# An antibody Fv against a PIN domain-containing protein

The binder covers a surface of a PIN domain-containing protein where a helix runs into a short loop and a strand, flanked by neighboring helices and the N-terminus. Acidic and hydrophobic side chains lie close together there.

Target sequence: MNEERYLLDNNALSHLTAPQRSSTFFYDRCHLPSEIVYEAQGYPDANEFKNVEYPTTSRVLSHLSAVMATVPADDISLVNLYSNKGAADPMLIACALDGMEEAASHLWGPTWVVVSNDHAVRAKATELGVESCTREEFLAKTKDQWK

Starting binder: VH: EVQLVESGGGLVQPGGSLRLSCAASGFTSPVYRDNWVRQAPGKGLEWVGEIRSEVFGGTTHYAESVKGRFTISRDDSKNSLYLQMNSLKTEDTAVYYCARIQPNEKTPDGRQGYGLPWGQGTTVTVSS VL: DIVMTQTPLSLSVTPGQPASISCKSSQSLVHSDGYTHLNWVLQKPGQSPQRLIYEVSNRFSGVPDRFSGSGSGTDFTLKISRVEAEDVGVYYCMQNLDGWTFGQGTKLEIK

In silico complex, binder last:
């Protein structure tokens, strides 16, 4: 069984078909930060995205603060937090760190993977020990699982 | 391969201070939680406290029996964990272990496993 | 503080026979995410503690399948289906929901 959990940015979400977004795999293995759920209000199935929301808790916000503390002041590639054109979204990394902190407290848990084509997001994820992949890698890896 | 080695134990008088070290090697992840656990002679295990890795905010938590007297810290450049013990009491006499929760290989069912390696311990004796 | 109570505190077993250790917590160890924060640790004579079982029933790598854990909420059990000489030591249950708290330990001996 694939026990990976995927945190999707807008770009990755936009490349899923409606059947993929209604699959058991989507509900069980895919997650959207609250920001992405809010931004996806224009989808015909937007009501269903709350079922895969990764909620913005105080612990997630603490991780976001820690992520942003690692960003040099002159590096604007990650500070554009609300761009939805595949731009850096440090909230994806903060959610992954939250899931990893939870798994560490249990001594086991899912593998959290950030899905983003943004190189700055994947580089920051690697720096902080968070797994990541591109949208293309994600879709290739999961092609037989959308049932 | 993960390894933890405690050092700095010894004989100290009540009211004194001592600093324990735990050197970590074979660790590659910035995601971890470090713990101190002690065992008084002939007694069971007692948790002393924890420190979380920097990506988890570096926060500390302590058992009530040591709050205000003991301080856990880290030096990431030396990959080392410390326990500063002040105002020592005879009931602090114990073997002190460090233990780390960190990611390791996936479990057989494909989930992320977390190891819990323990060090070999260092002995602190508090007596006059 | 969460109190962990083990019974029995001492157990003497003929090799090949089963052993059973009970652990009770003063409150539920179930986190709001549905996971149960109960672990078992073994300390063999003259050795540091070693990991045995996490999350009630999951064996760490290298732990023989004669060890099994069960239970829910506040009541937990560790079973050894056939005790071997190498199983001698002190068994602790441990909660990791709020800090760590150990039970008093159960000393297992071979008779």
């Amino acid at each position: 069984m694939n026990e990976e959990r995927y945190l999707l940015d807008n770009n990755a979400l936009s490349h899923l078909t409606a059947p993929q977004r209604s699959s058991t795999f989507f509900y069980d293995r895919c997650h959207l930060p609250s920001e992405i759920v809010y931004e996806a209000q224009g989808y015909p199935d937007a009501n269903e995205f709350k079922n895969v929301e990764y909620p913005t808790t105080s612990r997630v916000l603490s991780h976001l603060s820690a992520v942003m503390a690692t960003v040099p002041a002159d590096d604007i590639s990650l500070v554009n937090l609300y761009s939805n054109k595949g731009a850096a979204d440090p909230m994806l990394i903060a959610c992954a760190l939250d899931g990893m902190e939870e798994a560490a407290s249990h001594l086991w848990g899912p593998t959290w993977v950030v899905v983003s084509n943004d190189h700055a997001v994947r580089a920051k994820a690697t720096e902080l020990g968070v797994e990541s992949c591109t949208r293309e890698e994600f879709l290739a890896k999961t092609k037989d699982q959308w049932k | 391969e993960v390894q933890l080695v405690e050092s700095g134990g010894g004989l100290v008088q009540p009211g004194g201070s001592l600093r324990l070290s735990c050197a970590a090697s074979g660790f590659t992840s910035p995601v971890y939680r470090d713990n101190w656990v002690r065992q008084a002679p002939g007694k069971g295990l007692e948790w002393v406290g924890e420190i979380r890795s920097e990506v988890f905010g570096g926060t500390t938590h302590y058992a009530e029996s040591v709050k205000g007297r003991f301080t856990i810290s880290r030096d990431d450049s030396k990959n080392s964990l410390y326990l500063q013990m002040n105002s020592l009491k005879t009931e602090d006499t114990a073997v002190y272990y460090c233990a780390r929760i960190q990611p390791n290989e996936k479990t057989p069912d494909g989930r992320q496993g977390y190891g819990l390696p323990w060090g070999q311990g260092t002995t602190v004796t508090v007596s006059s | 503080d969460i109190v962990m109570t083990q019974t029995p505190l001492s157990l003497s077993v003929t090799p090949g026979q089963p052993a059973s250790i009970s652990c009770k917590s003063s409150q539920s160890l179930v986190h709001s995410d549905g996971y149960t924060h109960l672990n078992w640790v073994l300390q063999k004579p003259g050795q540091s503690p070693q990991r045995l079982i996490y999350e009630v029933s999951n064996r760490f790598s290298g732990v023989p399948d004669r060890f099994s854990g069960s239970g829910s909420g506040t009541d937990f059990t560790l079973k050894i289906s056939r005790v071997e000489a190498e199983d001698v030591g002190v068994y602790y249950c441990m909660q990791n929901l709020d800090g760590w708290t150990f039970g008093q330990g159960t000393k297992l001996e071979i008779k």

All structures and binding effects described here come from computational prediction, not laboratory measurement. HC and LC mark the binder's heavy and light chains, and residues without a chain label belong to the target. Numbering is sequential along each chain. Each trial mutates the reference, the best design so far.

## Trial 1

Q: HC Y32 has no lasting target contact, HC D109 grazes M1 and E3, and LC D33 hydrogen-bonds to H106 near E102. Is HC Y32S/D109N with LC D33S predicted to improve on the start?

A: Yes, and it becomes the reference. HC N109 hydrogen-bonds to the backbones of M1 and E3, LC S33 bonds to E102, and HC S32 stays uninvolved. Removing negative charges near target glutamates plausibly eases repulsion, though no single mutation can be credited.

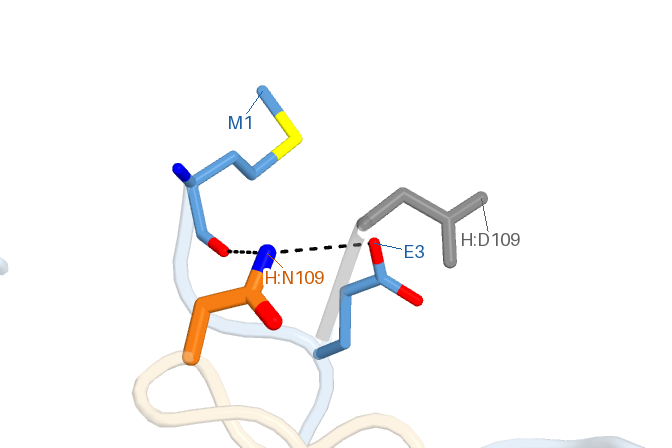
HC D109N beside M1 and E3, with the old binder laid onto the new pose, the old side chain gray, the new orange and target residues blue. Here and below, any dashes link polar atoms that lie close in one sampled model; the discussion ignores those that don't recur across predictions.

## Trial 2

Q: HC Q112, in CDR-H3, makes a backbone-to-backbone hydrogen bond with G109. Is the binder improved by HC Q112A?

A: It appears not; predicted binding worsens greatly. Alanine loses the bond and only brushes W108 through T111. The glutamine side chain may help position the loop against this strand.

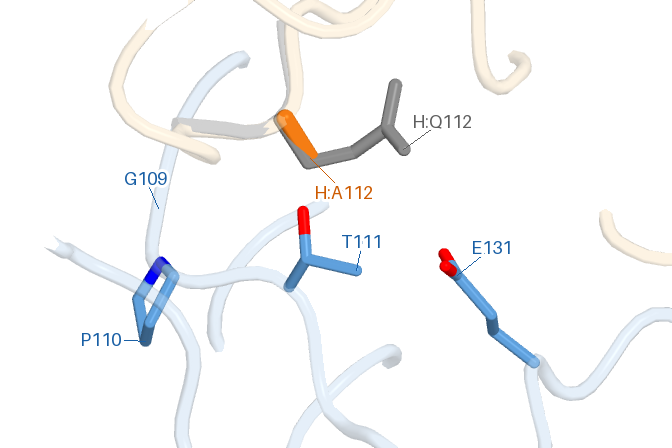
HC Q112A with G109, P110, T111 and E131.

## Trial 3

Q: HC R52, in CDR-H2, forms a salt bridge with E101. In what direction, if any, would HC R52K move binding?

A: Upward, as modelled, so the mutation is kept. Lysine preserves the bridge, while HC K106 loses its own to E4. These contacts do not explain the gain.

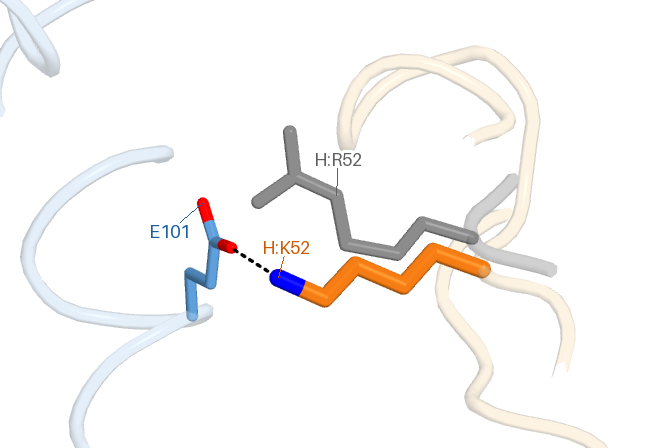
HC R52K beside E101.

## Trial 4

Q: HC R33, in CDR-H1, lightly touches E101, A104 and S105. Would the HC R33F variant lose grip on the target?

A: No, its predicted grip stays about the same, and arginine remains. Phenylalanine rests against E101 and A104. Contacts elsewhere come and go, with hydrogen bonds to H63 and M100 among the losses, so the effects may cancel.

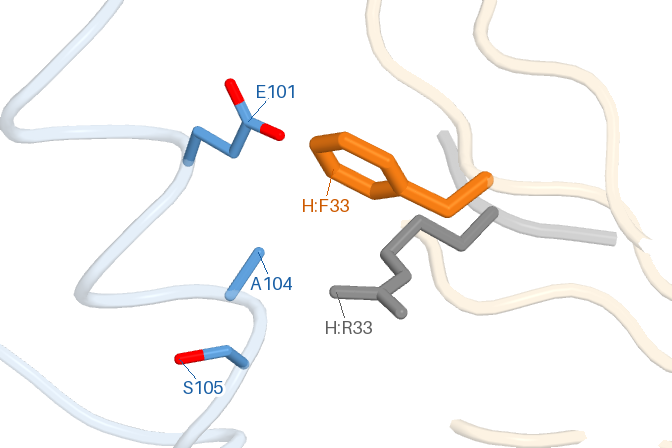
HC R33F with E101, A104 and S105.

## Trial 5

Q: In CDR-H3, HC R111 salt-bridges E3 and lies against W108 and G109. HC Y114 contacts A103, A104 and L107 and bonds to the M100 and L107 backbones. Is HC R111E/Y114R predicted to beat the reference?

A: No, it is a large step backward. The pose shifts, and both new residues scarcely reach the target. Placing glutamate near the acidic N-terminus and losing the aromatic ring could each contribute.

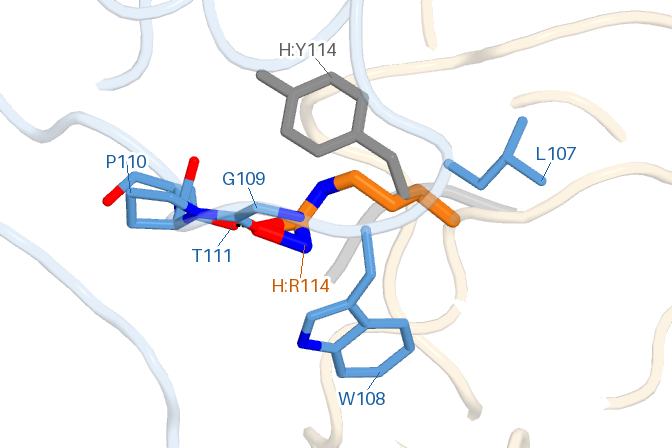
HC Y114R with L107 through T111, the old binder laid onto the new pose.

## Trial 6

Q: HC P30, in CDR-H1, sits against L128 and G129. Does HC P30N improve the binder?

A: Apparently not; computed binding falls sharply. Asparagine finds no stable contact, HC F56 leaves H63, and HC N109 loses its bond to M1. Proline probably supplies both a nonpolar surface and loop rigidity.

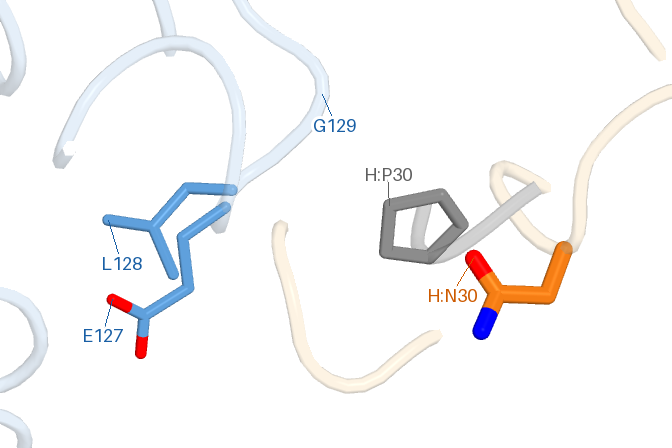
HC P30N with E127, L128 and G129.

## Trial 7

Q: HC G113, in CDR-H3, just reaches L107. Which way, if any, would HC G113E move binding?

A: Upward in the prediction, making this the reference. Glutamate only skims L107 and W108, while the HC N109 bond to M1 and the HC R111 bridge to E3 disappear. The contacts leave the improvement unexplained.

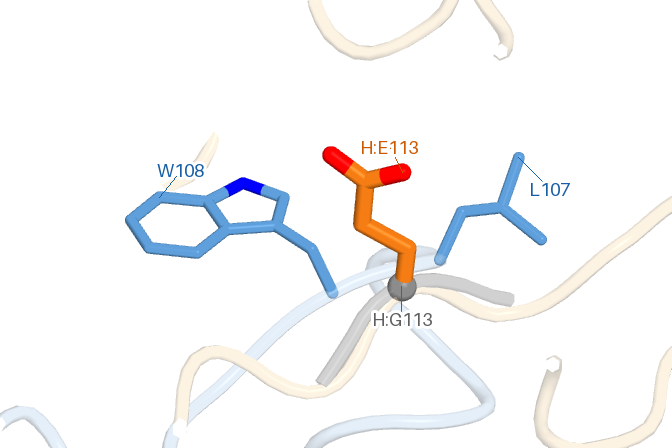
HC G113E near L107 and W108.

## Trial 8

Q: HC V55, in CDR-H2, touches L97 and bonds through its backbone to H63. Would HC V55I loosen the binder's grip?

A: No, the modelled grip is about the same, so valine stays. Isoleucine keeps those contacts and adds A66 and L128, while LC H37 loses a hydrogen bond to S105. The extra packing brings no evident benefit.

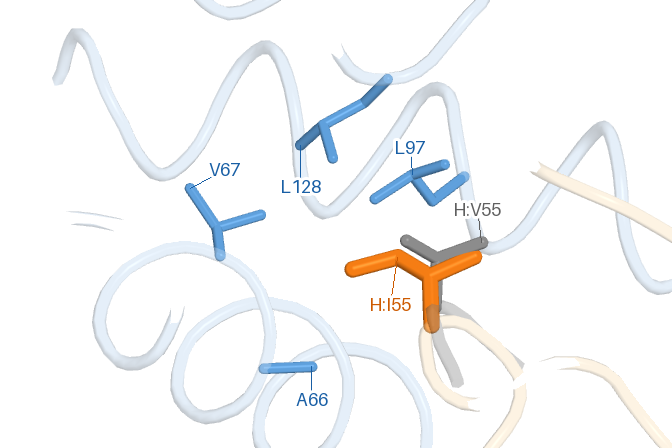
HC V55I with A66, V67, L97 and L128.

## Trial 9

Q: HC E113 skims L107 and W108, while LC H37, in CDR-L1, touches and hydrogen-bonds to S105 and H106. Is HC E113L with LC H37L expected to be an improvement?

A: Yes, and both are carried forward. HC L113 remains peripheral, and LC L37 lies against H106. HC R33 now bonds to S105, HC R111 regains its E3 bridge, and LC S33 switches from H106 to E102. The benefit may be indirect and cannot be assigned to either leucine.

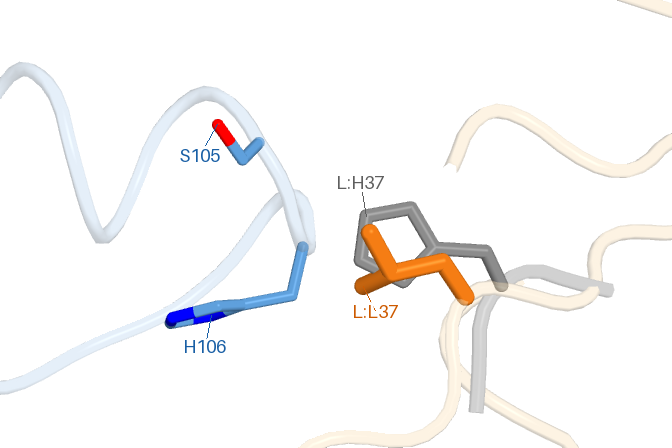
LC H37L beside S105 and H106.

## Trial 10

Q: HC F56 in CDR-H2 covers H63, M100 and E101, HC Y114 covers A103, A104 and L107, and framework residue LC Y54 meets L107 and W108. Is the binder improved by HC F56N/Y114N with LC Y54V?

A: It appears not; predicted binding is far weaker. HC N56 bonds to E101 and HC N114 to the A103, H106 and L107 backbones, but their packing shrinks, and LC V54 reaches only L107. New hydrogen bonds seemingly cannot replace the combined aromatic surface.

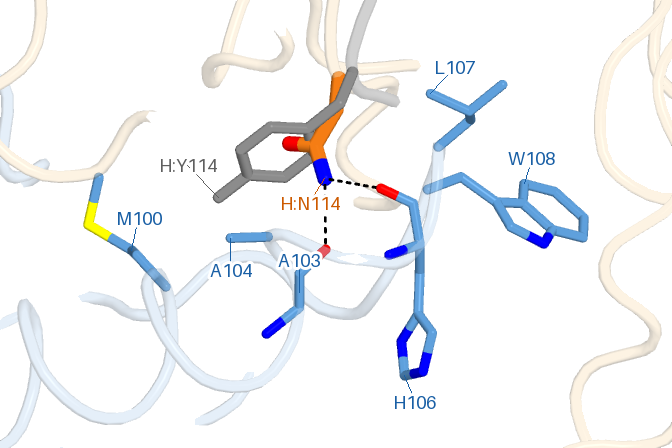
HC Y114N with M100, A103, A104, H106, L107 and W108.

## Trial 11

Q: HC V55 contacts H63, L97 and L128, and HC Q112 pairs with the G109 backbone. In what direction, if any, would HC V55I/Q112Y move binding?

A: Steeply downward, as computed. Both keep their backbone bonds, with isoleucine adding A66 and tyrosine T111. However, HC V31 leaves M100 and LC E55 loses its bond to W108. Given trial 8, tyrosine is the likelier cause.

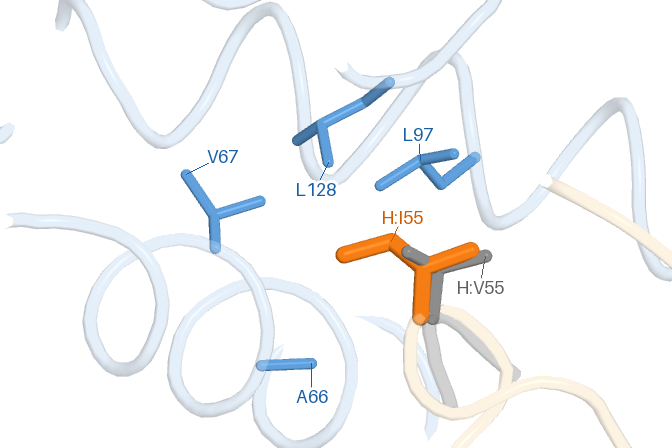
HC V55I in the paired variant, with A66, V67, L97 and L128.

## Trial 12

Q: HC V55 still meets H63, L97 and L128. Would this reference lose grip with HC V55I alone?

A: No, its expected grip is essentially unchanged, and valine is retained. Isoleucine again adds A66. This points to HC Q112Y as the source of the previous drop, and suggests that keeping the G109 backbone bond is not sufficient.

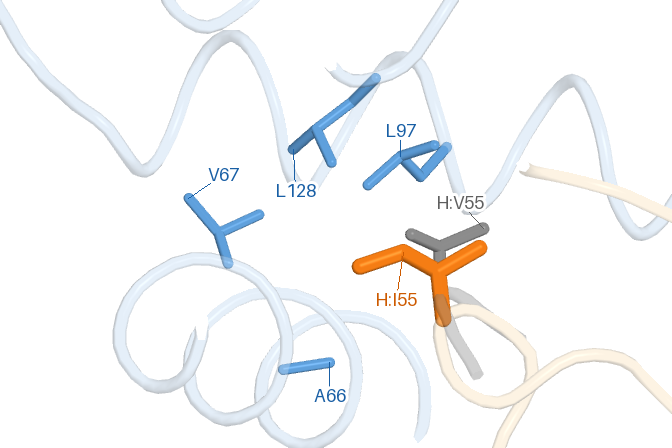
HC V55I alone, with A66, V67, L97 and L128.

## Trial 13

Q: HC P30 touches L128 and G129, HC V31 touches M100, and HC F56 spans H63, M100 and E101. Is HC P30G/V31A/F56L predicted to improve on the reference?

A: No, it is a major setback. Glycine and alanine hardly reach the target, and leucine retains only H63. Shrinking these side chains together probably leaves the helices poorly covered, despite new contacts with E101 elsewhere.

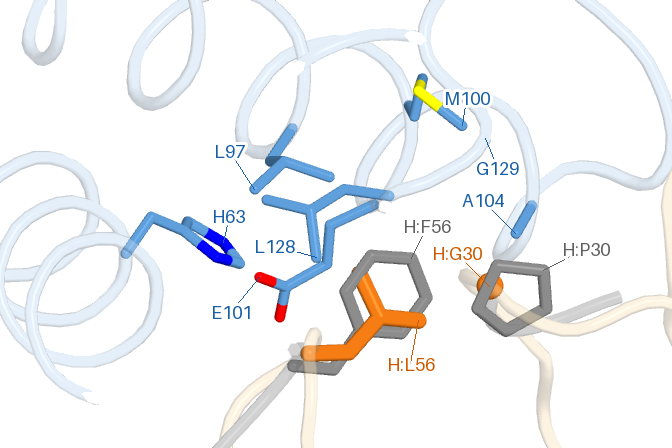
HC P30G/F56L with H63, L97, M100, E101, A104, L128 and G129.

## Trial 14

Q: HC V31 rests on M100, HC N109 bonds to M1 and E3, and HC Q112 pairs with G109. Does HC V31K/N109D/Q112Y make a better binder?

A: It seems not; predicted binding is much worse. The pose is too uncertain to describe contacts. A charge against M100, an acid beside E3 and the already suspect tyrosine are all possible causes.

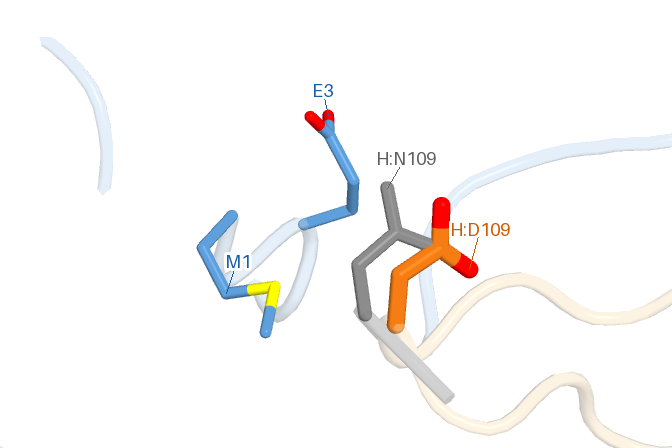
HC N109D with M1 and E3.

## Trial 15

Q: HC Q112 bonds to G109, and HC Y114 to the M100 and L107 backbones. Which way, if any, would HC Q112Y/Y114F shift binding?

A: Far downward, by prediction. HC Y112 keeps the G109 bond and leans on M100 and T111. HC F114 keeps the ring's packing but, lacking a hydroxyl, loses the M100 bond. With HC Q112Y present, the hydroxyl's own value remains unknown.

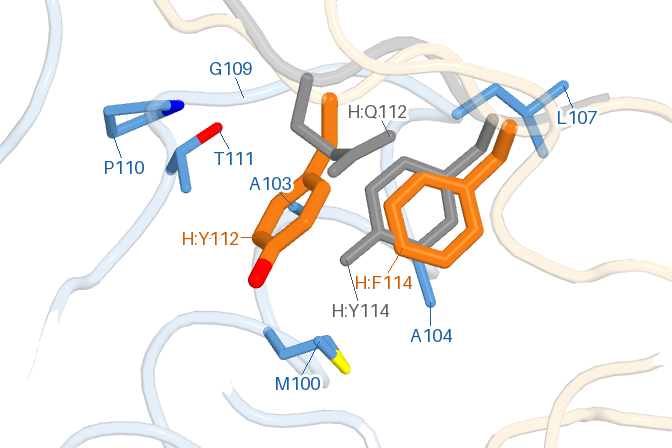
HC Q112Y/Y114F with M100, A103, A104, L107 and G109 through T111.

## Trial 16

Q: LC E55, in CDR-L2, hydrogen-bonds to W108. Would the LC E55L variant lose grip?

A: Yes, its modelled grip loosens, and the reference stands. Leucine lies against H106 and W108 but cannot accept that bond, and LC S33 trades E102 for H106. A polar partner seems to suit this spot better.

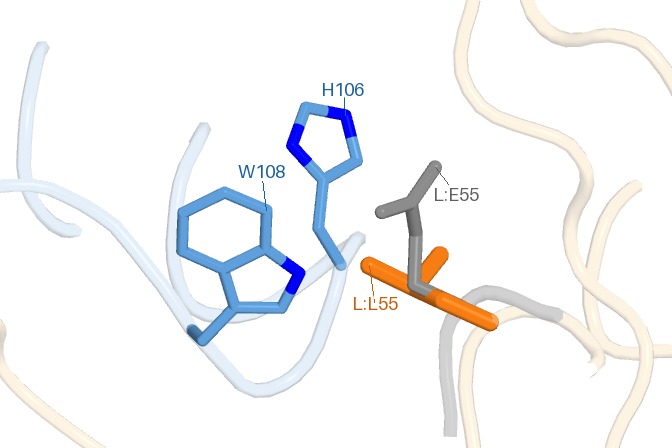
LC E55L beside H106 and W108.

## What the target wants

The best design comes from trial 9. It carries HC Y32S/R52K/D109N/G113L and LC D33S/H37L, and is predicted to bind far better than the start, with a confidently modelled interface.

Final binder: VH: EVQLVESGGGLVQPGGSLRLSCAASGFTSPVSRDNWVRQAPGKGLEWVGEIKSEVFGGTTHYAESVKGRFTISRDDSKNSLYLQMNSLKTEDTAVYYCARIQPNEKTPNGRQLYGLPWGQGTTVTVSS VL: DIVMTQTPLSLSVTPGQPASISCKSSQSLVHSSGYTLLNWVLQKPGQSPQRLIYEVSNRFSGVPDRFSGSGSGTDFTLKISRVEAEDVGVYYCMQNLDGWTFGQGTKLEIK

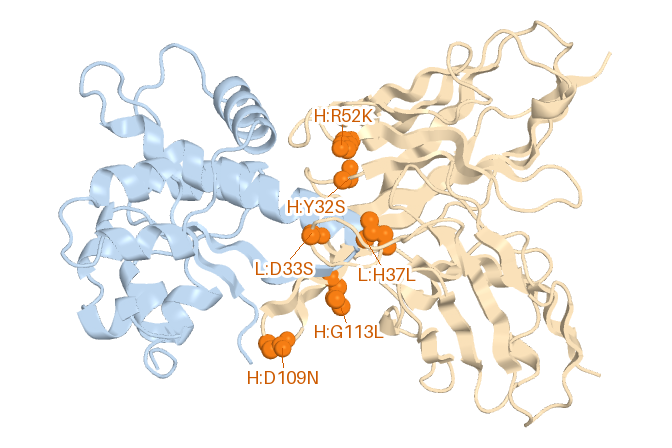
The whole final complex, with the target pale blue, the binder pale orange and side chains that differ from the start as orange spheres.

The predictions favor broad nonpolar coverage of the helices and the L107–W108 patch, supplied by HC P30, HC V31 and the rings of HC F56, HC Y114 and LC Y54. Of these, only the proline is tested alone. HC position 55 accepts valine or isoleucine.

Near the target's glutamates, they favor positive or neutral polar partners: HC K52 at E101, HC N109 and HC R111 at E3, and LC S33 at E102. They also favor glutamine at HC 112 beside the strand, hydrogen-bonding glutamate at LC 55, and leucines at HC 113 and LC 37 as a pair.

On the same predictions, avoid acids facing E3 or E102, alanine or tyrosine at HC 112, and trading away the proline or the group of aromatic rings for small or polar side chains.